# A nanobody against citrate lyase acyl carrier protein

An arginine projects from a helix of the bacterial citrate lyase acyl carrier protein, a positive charge among mostly acidic and hydrophobic neighbours. Beside the helix runs a strand whose backbone is available for hydrogen bonding. This surface was the target for a nanobody.

Target sequence: MKINQPAVAGTLESGDVMIRIAPLDTQDIDLQINSSVEKQFGDAIRTTILDVLARYNVRGVQLNVDDKGALDCILRARLEALLARASGIPALPWEDCQ

Starting nanobody: DVQLVESGGGLVNPGGSLRLSCAASGRTISDYDVGWFRQAPGKEREFVVAIWGNGRGNDAVSLEGRFTISRDNAKNTVYLQINSLRPEDTAVYYCASQRPDSNWIRWRAEAFDYWGQGTLVTVSS

Structure prediction before any mutation:
Amino acid sequence: MKINQPAVAGTLESGDVMIRIAPLDTQDIDLQINSSVEKQFGDAIRTTILDVLARYNVRGVQLNVDDKGALDCILRARLEALLARASGIPALPWEDCQ
Amino acid sequence: DVQLVESGGGLVNPGGSLRLSCAASGRTISDYDVGWFRQAPGKEREFVVAIWGNGRGNDAVSLEGRFTISRDNAKNTVYLQINSLRPEDTAVYYCASQRPDSNWIRWRAEAFDYWGQGTLVTVSS
């Protein structure tokens, strides 16, 4: 999956997560995480983000994640929506119209 | 603190496969993010693939799907499997490590503290 443009998904409300993405000119990964539960769940949040990036073969991106205690499923959903927006894929991308 | 030694480079035919090894000493490699970088003649060092320290499920992000990273904690070694080799893959391949940070992932060459000497991969024709 090629990231072509900046995008934002999610909110800063309690139980949600806001994620910002921008493409880089290199193939580097630059991820910043700010989480209200980072001491207890920071490694789990990092693992979830890396799993999604690996699943869709996403590279050459800067991500900023502002987590307000989102459940794992919410974090995944927001990130997948974000990747669809940033790659120019239509709004129903991950369930794909097989 | 940690010393890294790459091995497994050599001459291979296009379409072939190669497995590079990065043996660590001085420290436990699973405590580090480990990345593979490569530098082709006349080019800047570029990110290939990385695996994060103490990671669950081997979540790795790669330059493309032909590159797979794995870790053997018993041997204190990280491997890079390169499949479907192309002439464009000809480069010196470097293993590098950094301490992981729960707030940051900086998988770029400038952020890695410890580097091996490199192993040359040449894809003929």

All structures and binding effects described here were computed, not measured. Numbering runs sequentially along each chain, without an antibody scheme.

Initially, the binder's CDR3 loop paired with the target's strand at Ile29, Leu31 and Ile33, while CDR2 faced the helix bearing Arg46 and Leu50. Each design changed the incumbent, the best binder up to that point.

## Asp59Ser

The binder's Asp59, in CDR2, grazed the target's Thr47. With Asp59Ser, the predicted hold on the target loosened greatly, and the change was dropped. The variant could not be placed reliably, a loss that so faint a contact did not explain.

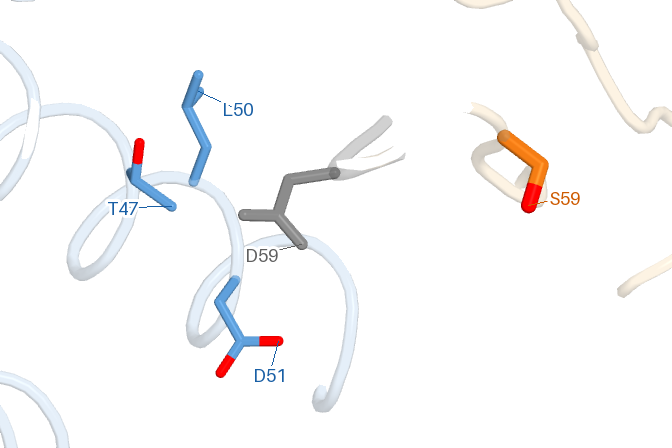
Asp59Ser overlaid on the earlier pose near Thr47, Leu50 and Asp51, with the old side chain gray, the new one orange and target residues blue. Here and below, any dashes link polar atoms that lie close in one sampled model; the discussion ignores those that don't recur across predictions.

## Pro100Glu

Pro100, in the binder's CDR3, had no consistent target contact. The Pro100Glu variant's modelled grip was far looser than before, and it was discarded. No dependable pose emerged. Proline restricts the backbone, so it may have helped shape the loop.

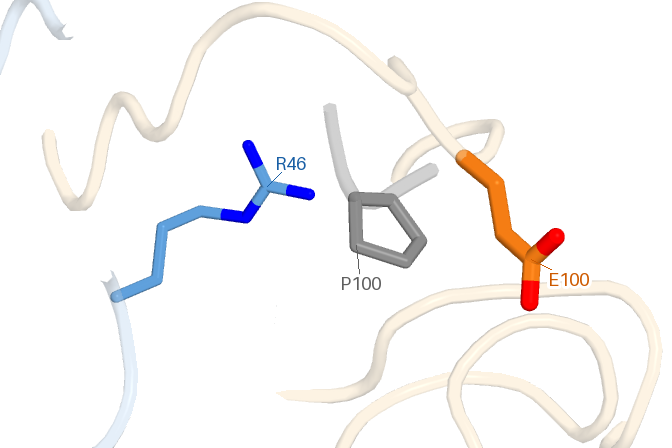
Pro100Glu, shown with the target's Arg46.

## Pro100Asp, Arg106Asn and Trp107Ile

Along with Pro100, this design replaced Arg106, salt-bridged to the target's Asp30, and Trp107, which lay against the target's Ile29 and Leu50 and shared a backbone hydrogen bond with Ile29. By prediction, the variant may well bind far less tightly than the incumbent, and it was set aside. Its position was uncertain, and the losses of proline, charge and aromatic surface could not be separated.

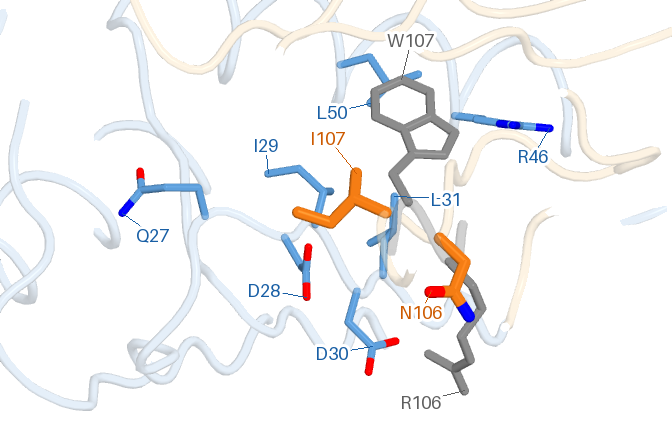
Trp107Ile and Arg106Asn overlaid on the earlier pose, near the target's Ile29, Asp30 and Leu50.

## Asp59Glu, Ser102Ala and Ile105Phe

The binder's Asp59 and Ser102 brushed the target's Thr47 and Glu38, respectively. Its Ile105 paired backbones with the target's Leu31 and nestled among Leu31, Arg46 and Leu50. Per the model, these changes probably impaired recognition severely, and none was kept. The complex was poorly defined. Phenylalanine may have crowded the groove between strand and helix, although it was not tested alone.

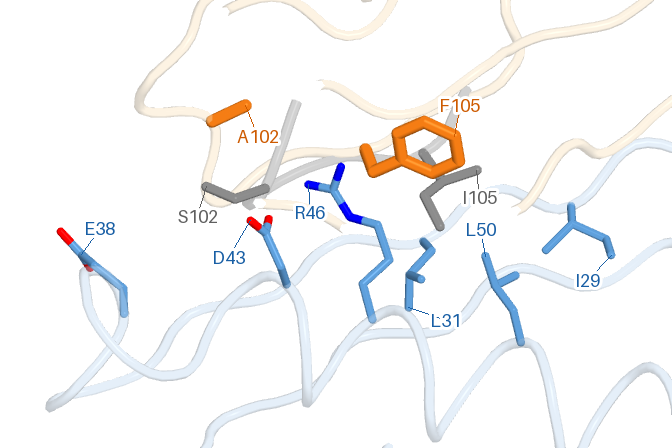
Ile105Phe and Ser102Ala, with the target's Leu31, Glu38, Arg46 and Leu50.

## Pro100Asn, Asn103Val and Arg108Lys

Pro100 was replaced together with Asn103, hydrogen-bonded to the target's Ile33 backbone and Glu38, and Arg108, which touched the target's Asp28 and formed a salt bridge with Asp30. Predicted binding strength seemed far lower than for the incumbent, which stayed. No trustworthy arrangement was found. Valine cannot make asparagine's side-chain hydrogen bonds, but any of the changes could have contributed.

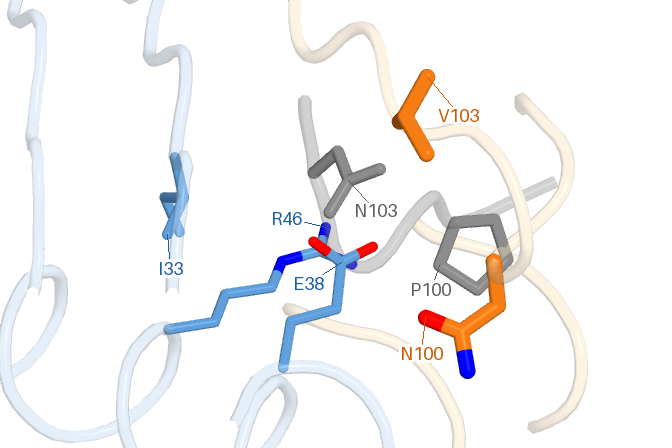
Asn103Val and Pro100Asn overlaid on the earlier pose, with the target's Ile33, Glu38 and Arg46.

## Trp107Leu

The binder's Trp107 spanned the target's strand and helix, from Ile29 to Leu50. With Trp107Leu introduced, the computed affinity fell, and tryptophan was retained. The variant's pose was unresolved. Leucine is hydrophobic but probably covered too little of this patch.

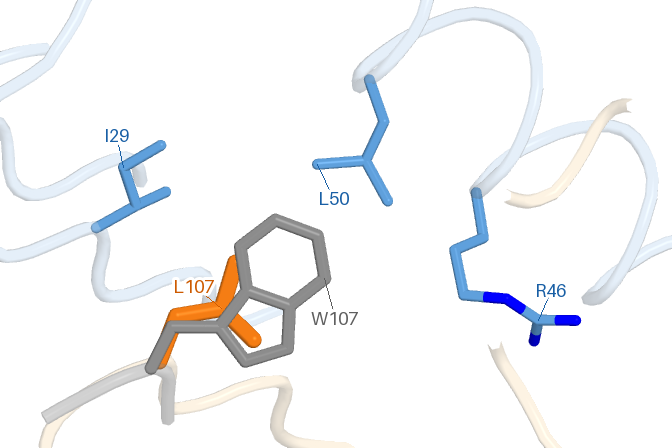
Trp107Leu, with the target's Ile29, Arg46 and Leu50.

## Asn103Trp

The binder's Asn103 sat at the end of the paired strand, bonding to the target's Ile33 and Glu38. With Asn103Trp, the modelled hold loosened sharply, and the change was rejected. No convincing complex formed, perhaps because a bulky ring suited this polar corner poorly.

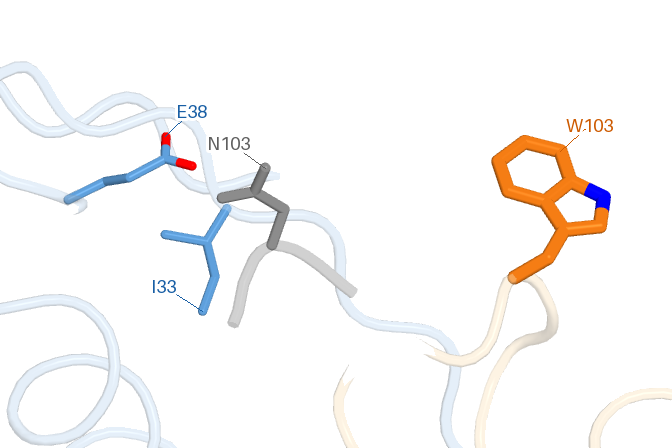
Asn103Trp overlaid on the earlier pose, beside the target's Ile33 and Glu38.

## Trp104Met

The binder's Trp104 rested on the target's Gln32. The Trp104Met variant's predicted grip was about as tight as before, so the incumbent stood. Methionine only skimmed the target's Leu31 and Gln32, while the binder's Glu64 gained a backbone hydrogen bond with the target's Asn57. The ring at this position appeared dispensable.

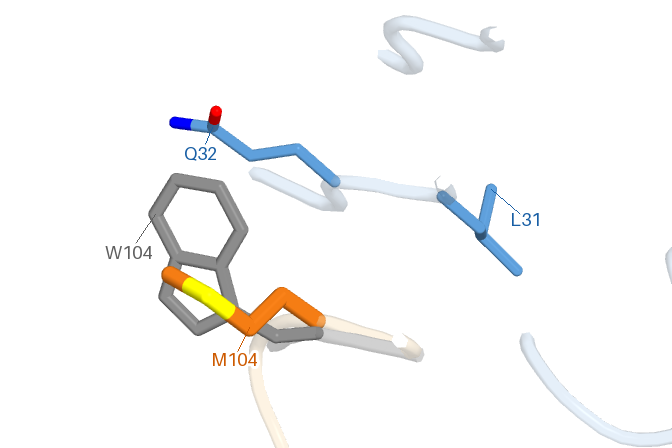
Trp104Met, with the target's Leu31 and Gln32.

## Trp52Thr

Trp52, in the binder's CDR2, covered the target's Asp43, Arg46, Thr47 and Leu50. Taken alone, Trp52Thr may well give much tighter binding, according to the prediction, and this design became the incumbent. Threonine made only glancing contact with Leu50, while the binder's framework Glu46 reached the target's Gln27. Despite its extensive contacts, tryptophan may have kept the binder from settling against the helix.

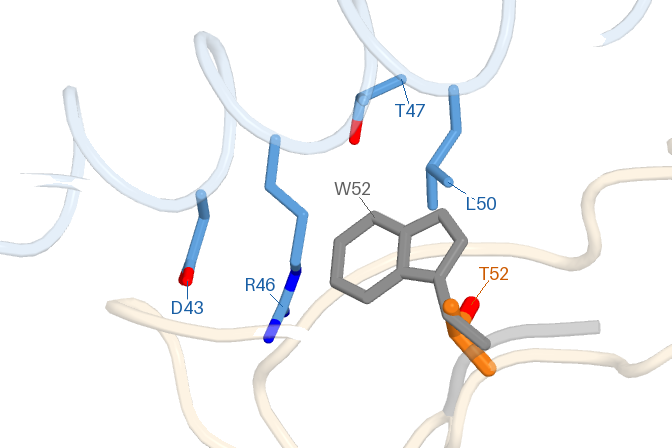
Trp52Thr, facing the target's Asp43, Arg46, Thr47 and Leu50.

## Trp107Phe

In the new incumbent, Trp107 still touched the target's Ile29 and Leu50. Per the model, Trp107Phe probably impaired recognition greatly, and it was not adopted. Phenylalanine kept the contact and backbone bond with Ile29 but lost Leu50, although the binder's Arg106 regained its salt bridge to the target's Asp30. The smaller ring apparently could not reach across to the helix.

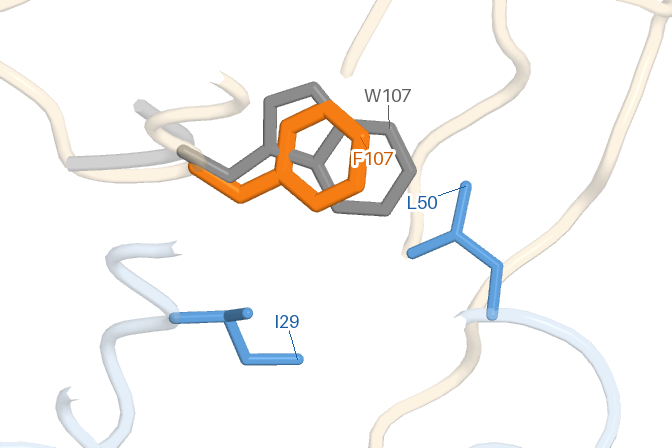
Trp107Phe, with the target's Ile29 and Leu50.

## Asp59Glu

The binder's Asp59 now had no persistent target contact. Computed binding strength for Asp59Glu seemed far lower than for the incumbent, so aspartate remained. The longer glutamate reached the target's Thr47 and Leu50, and these added contacts did not account for the decline.

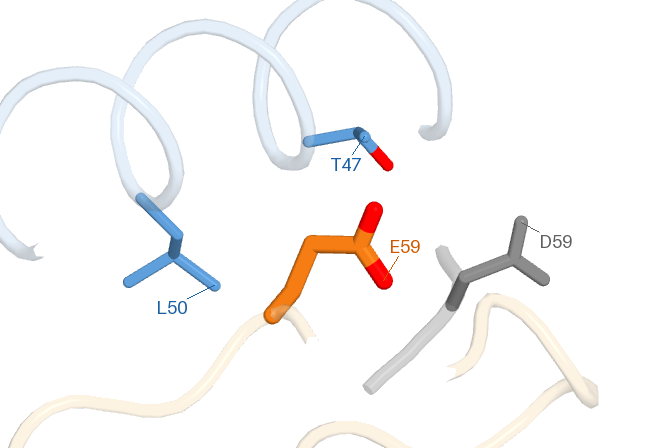
Asp59Glu beside the target's Thr47 and Leu50, with the old binder overlaid on the new pose.

## Asp59Glu and Trp107Phe

This design combined changes at the binder's unengaged Asp59 and at Trp107, its link between the target's Ile29 and Leu50. With both introduced, predicted affinity fell steeply, and the incumbent stayed. Glu59 touched the target's Leu50 and hydrogen-bonded to Thr47, while the binder's Ser102 and Asn103 gained hydrogen bonds to the target's Glu38 and Ile33 backbone, respectively. Phe107 again missed Leu50, and the extra bonds apparently could not compensate.

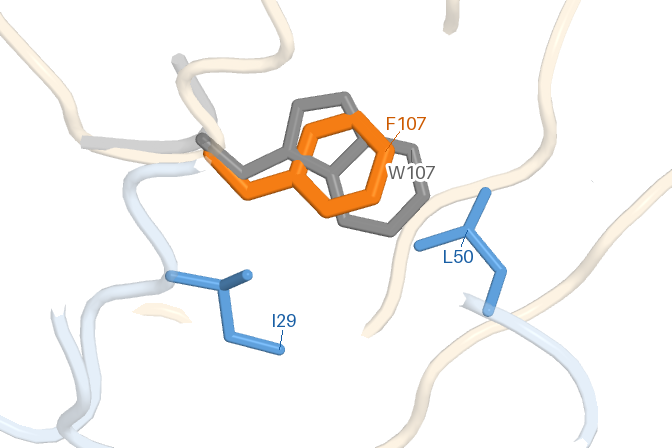
Trp107Phe in the combined design, with the target's Ile29 and Leu50.

## Asn103Trp with Thr52 present

The binder's Asn103 now made backbone hydrogen bonds with the target's Gln32 and Ile33. With Asn103Trp, the computed hold loosened greatly, and asparagine was kept. Again no reliable pose was obtained, suggesting that the bulk disturbed strand pairing in either background.

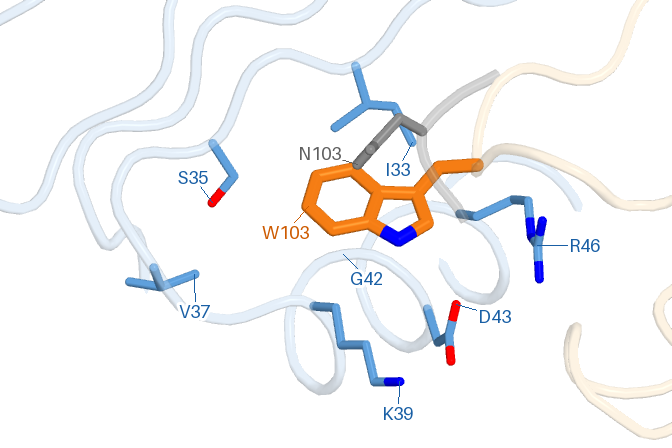
Asn103Trp overlaid on the earlier pose, near the target's Ile33, Gly42 and Arg46.

## Asn54Arg, Asp101Ala and Ile105Val

The binder's Asn54 had no lasting contact, Asp101 hydrogen-bonded through its backbone to the target's Arg46, and Ile105 touched the target's Ile29, Leu31, Arg46 and Leu50. The variant's predicted grip was far tighter than before, and all three changes were carried forward.

Arg54 formed a salt bridge with the target's Asp43. Ala101 preserved the backbone bond, and Val105 kept its strand pairing and groove contacts except Ile29. The binder's Asp33 gained a salt bridge to the target's Arg46, and Thr52 bonded to that arginine and met Leu50, while Trp104 left the target's Gln32. Better charge pairing along the helix plausibly helped, but no single change could be credited.

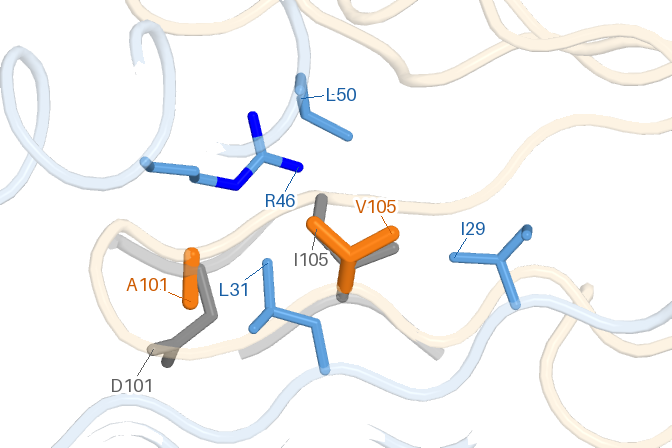
Ile105Val and Asp101Ala, with the target's Ile29, Leu31, Arg46 and Leu50.

## Thr52Ser and Asp59Glu

The binder's Thr52 bonded to the target's Arg46 and touched Leu50. Its Asp59 also touched Leu50 and lay near the like-charged target Asp51. By prediction, the variant with Thr52Ser and Asp59Glu may well bind more tightly, and it became the incumbent.

Ser52 kept the bond to Arg46 but released Leu50. Glu59 lay against the target's Thr47 and Leu50, hydrogen-bonding to Thr47, and the binder's Arg56 gained a salt bridge to Asp51. Since glutamate had fared badly earlier, its effect probably depended on its neighbours, perhaps including the smaller serine.

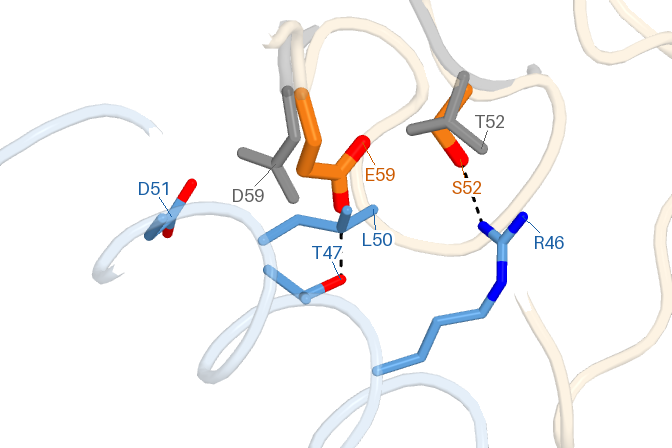
Asp59Glu and Thr52Ser, with the target's Arg46, Thr47, Leu50 and Asp51.

## Gly55Ser, Ser102Arg and Trp107Tyr

The binder's Gly55 grazed the target's Asp43 and Thr47, Ser102 bonded to the target's Glu38 and touched Gly42, and Trp107 bridged the target's Ile29 and Leu50. Per the model, these changes probably impaired recognition severely, and all were discarded. The binder's placement was uncertain. Crowding near the helix or loss of tryptophan's reach could have been responsible.

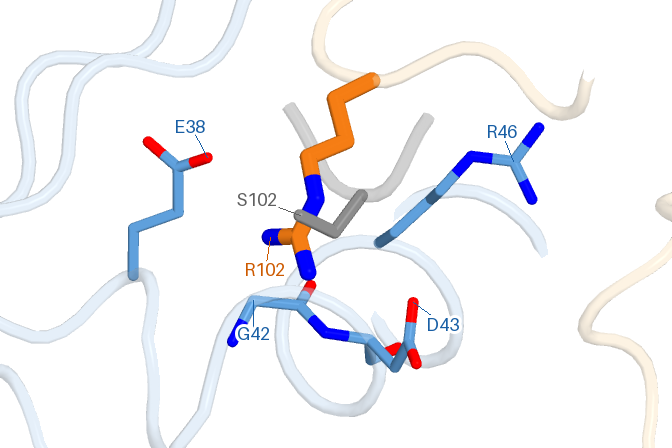
Ser102Arg overlaid on the earlier pose, near the target's Glu38, Gly42, Asp43 and Arg46.

## Ser52Asp, Asn103Tyr and Trp107His

The binder's Ser52 bonded to the target's Arg46, Asn103 engaged the target's Gln32, Ile33 and Glu38, and Trp107 lay on the target's Ile29 and Leu50. Predicted binding strength seemed far below that of the incumbent, which was retained. No pose was well supported. The result echoed earlier replacements at 103 and 107, leaving Asp52's own effect unknown.

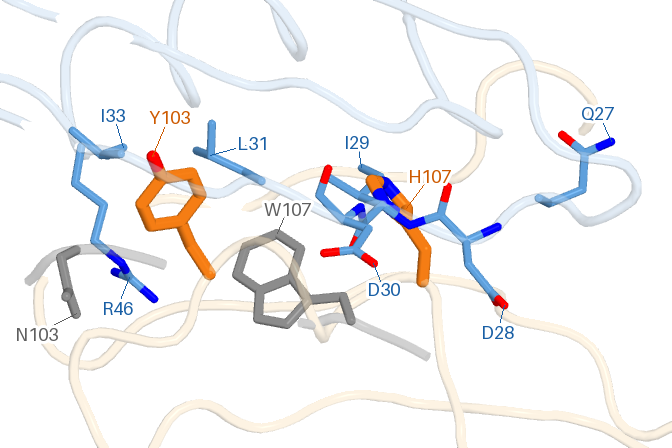
Asn103Tyr and Trp107His overlaid on the earlier pose, with the target's Ile29, Ile33 and Arg46.

## Asp33Tyr and Val105Thr

Asp33, in the binder's CDR1, formed a salt bridge with the target's Arg46, while Val105 sat among the target's Leu31, Arg46 and Leu50. With both changes introduced, computed affinity fell sharply, and the incumbent remained. The variant could not be positioned reliably. Removing the arginine's charge partner, putting a hydroxyl in a hydrophobic groove, or both may have been the cause.

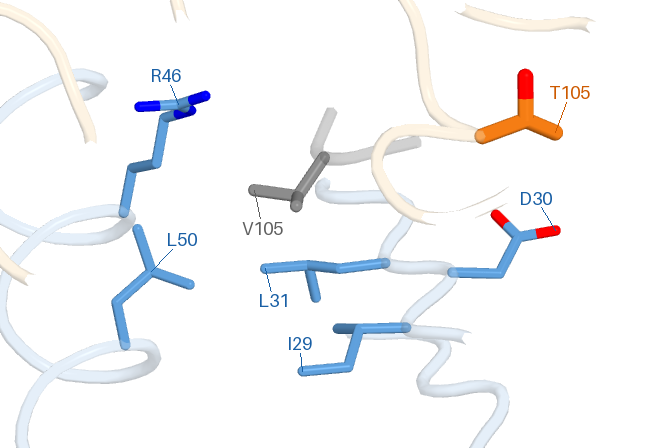
Val105Thr overlaid on the earlier pose, near the target's Leu31, Arg46 and Leu50.

## What the target asks of a binder

The best design carried Trp52Ser, Asn54Arg, Asp59Glu, Asp101Ala and Ile105Val. It had a confidently modelled interface and far stronger predicted binding than the start.

Final nanobody: DVQLVESGGGLVNPGGSLRLSCAASGRTISDYDVGWFRQAPGKEREFVVAISGRGRGNEAVSLEGRFTISRDNAKNTVYLQINSLRPEDTAVYYCASQRPASNWVRWRAEAFDYWGQGTLVTVSS

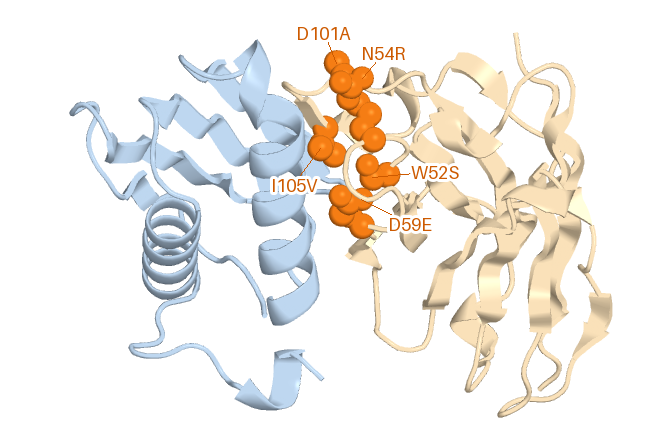
The final complex, with the target pale blue, the binder pale orange and side chains differing from the start as orange spheres.

The predictions favor a CDR3 that pairs backbones with the target's Ile29, Leu31 and Ile33. On the binder, that meant a compact polar asparagine at 103, a modest aliphatic side chain at 105, and tryptophan at 107 to span the target's Ile29 and Leu50. Position 104 tolerated methionine.

Along the helix, they favor a small hydroxyl-bearing residue at binder position 52, which joined the binder's Asp33 and CDR3 backbone around the target's Arg46. The binder's Arg54, Arg56 and Arg108 matched the target's Asp43, Asp51 and Asp30, respectively, although none was tested in isolation. Glutamate at binder position 59 was favored only alongside other changes.

The predictions argue against tryptophan at binder position 52, bulky rings at 103, smaller substitutes for Trp107 and replacing Pro100, and against assuming that more contacts mean tighter binding.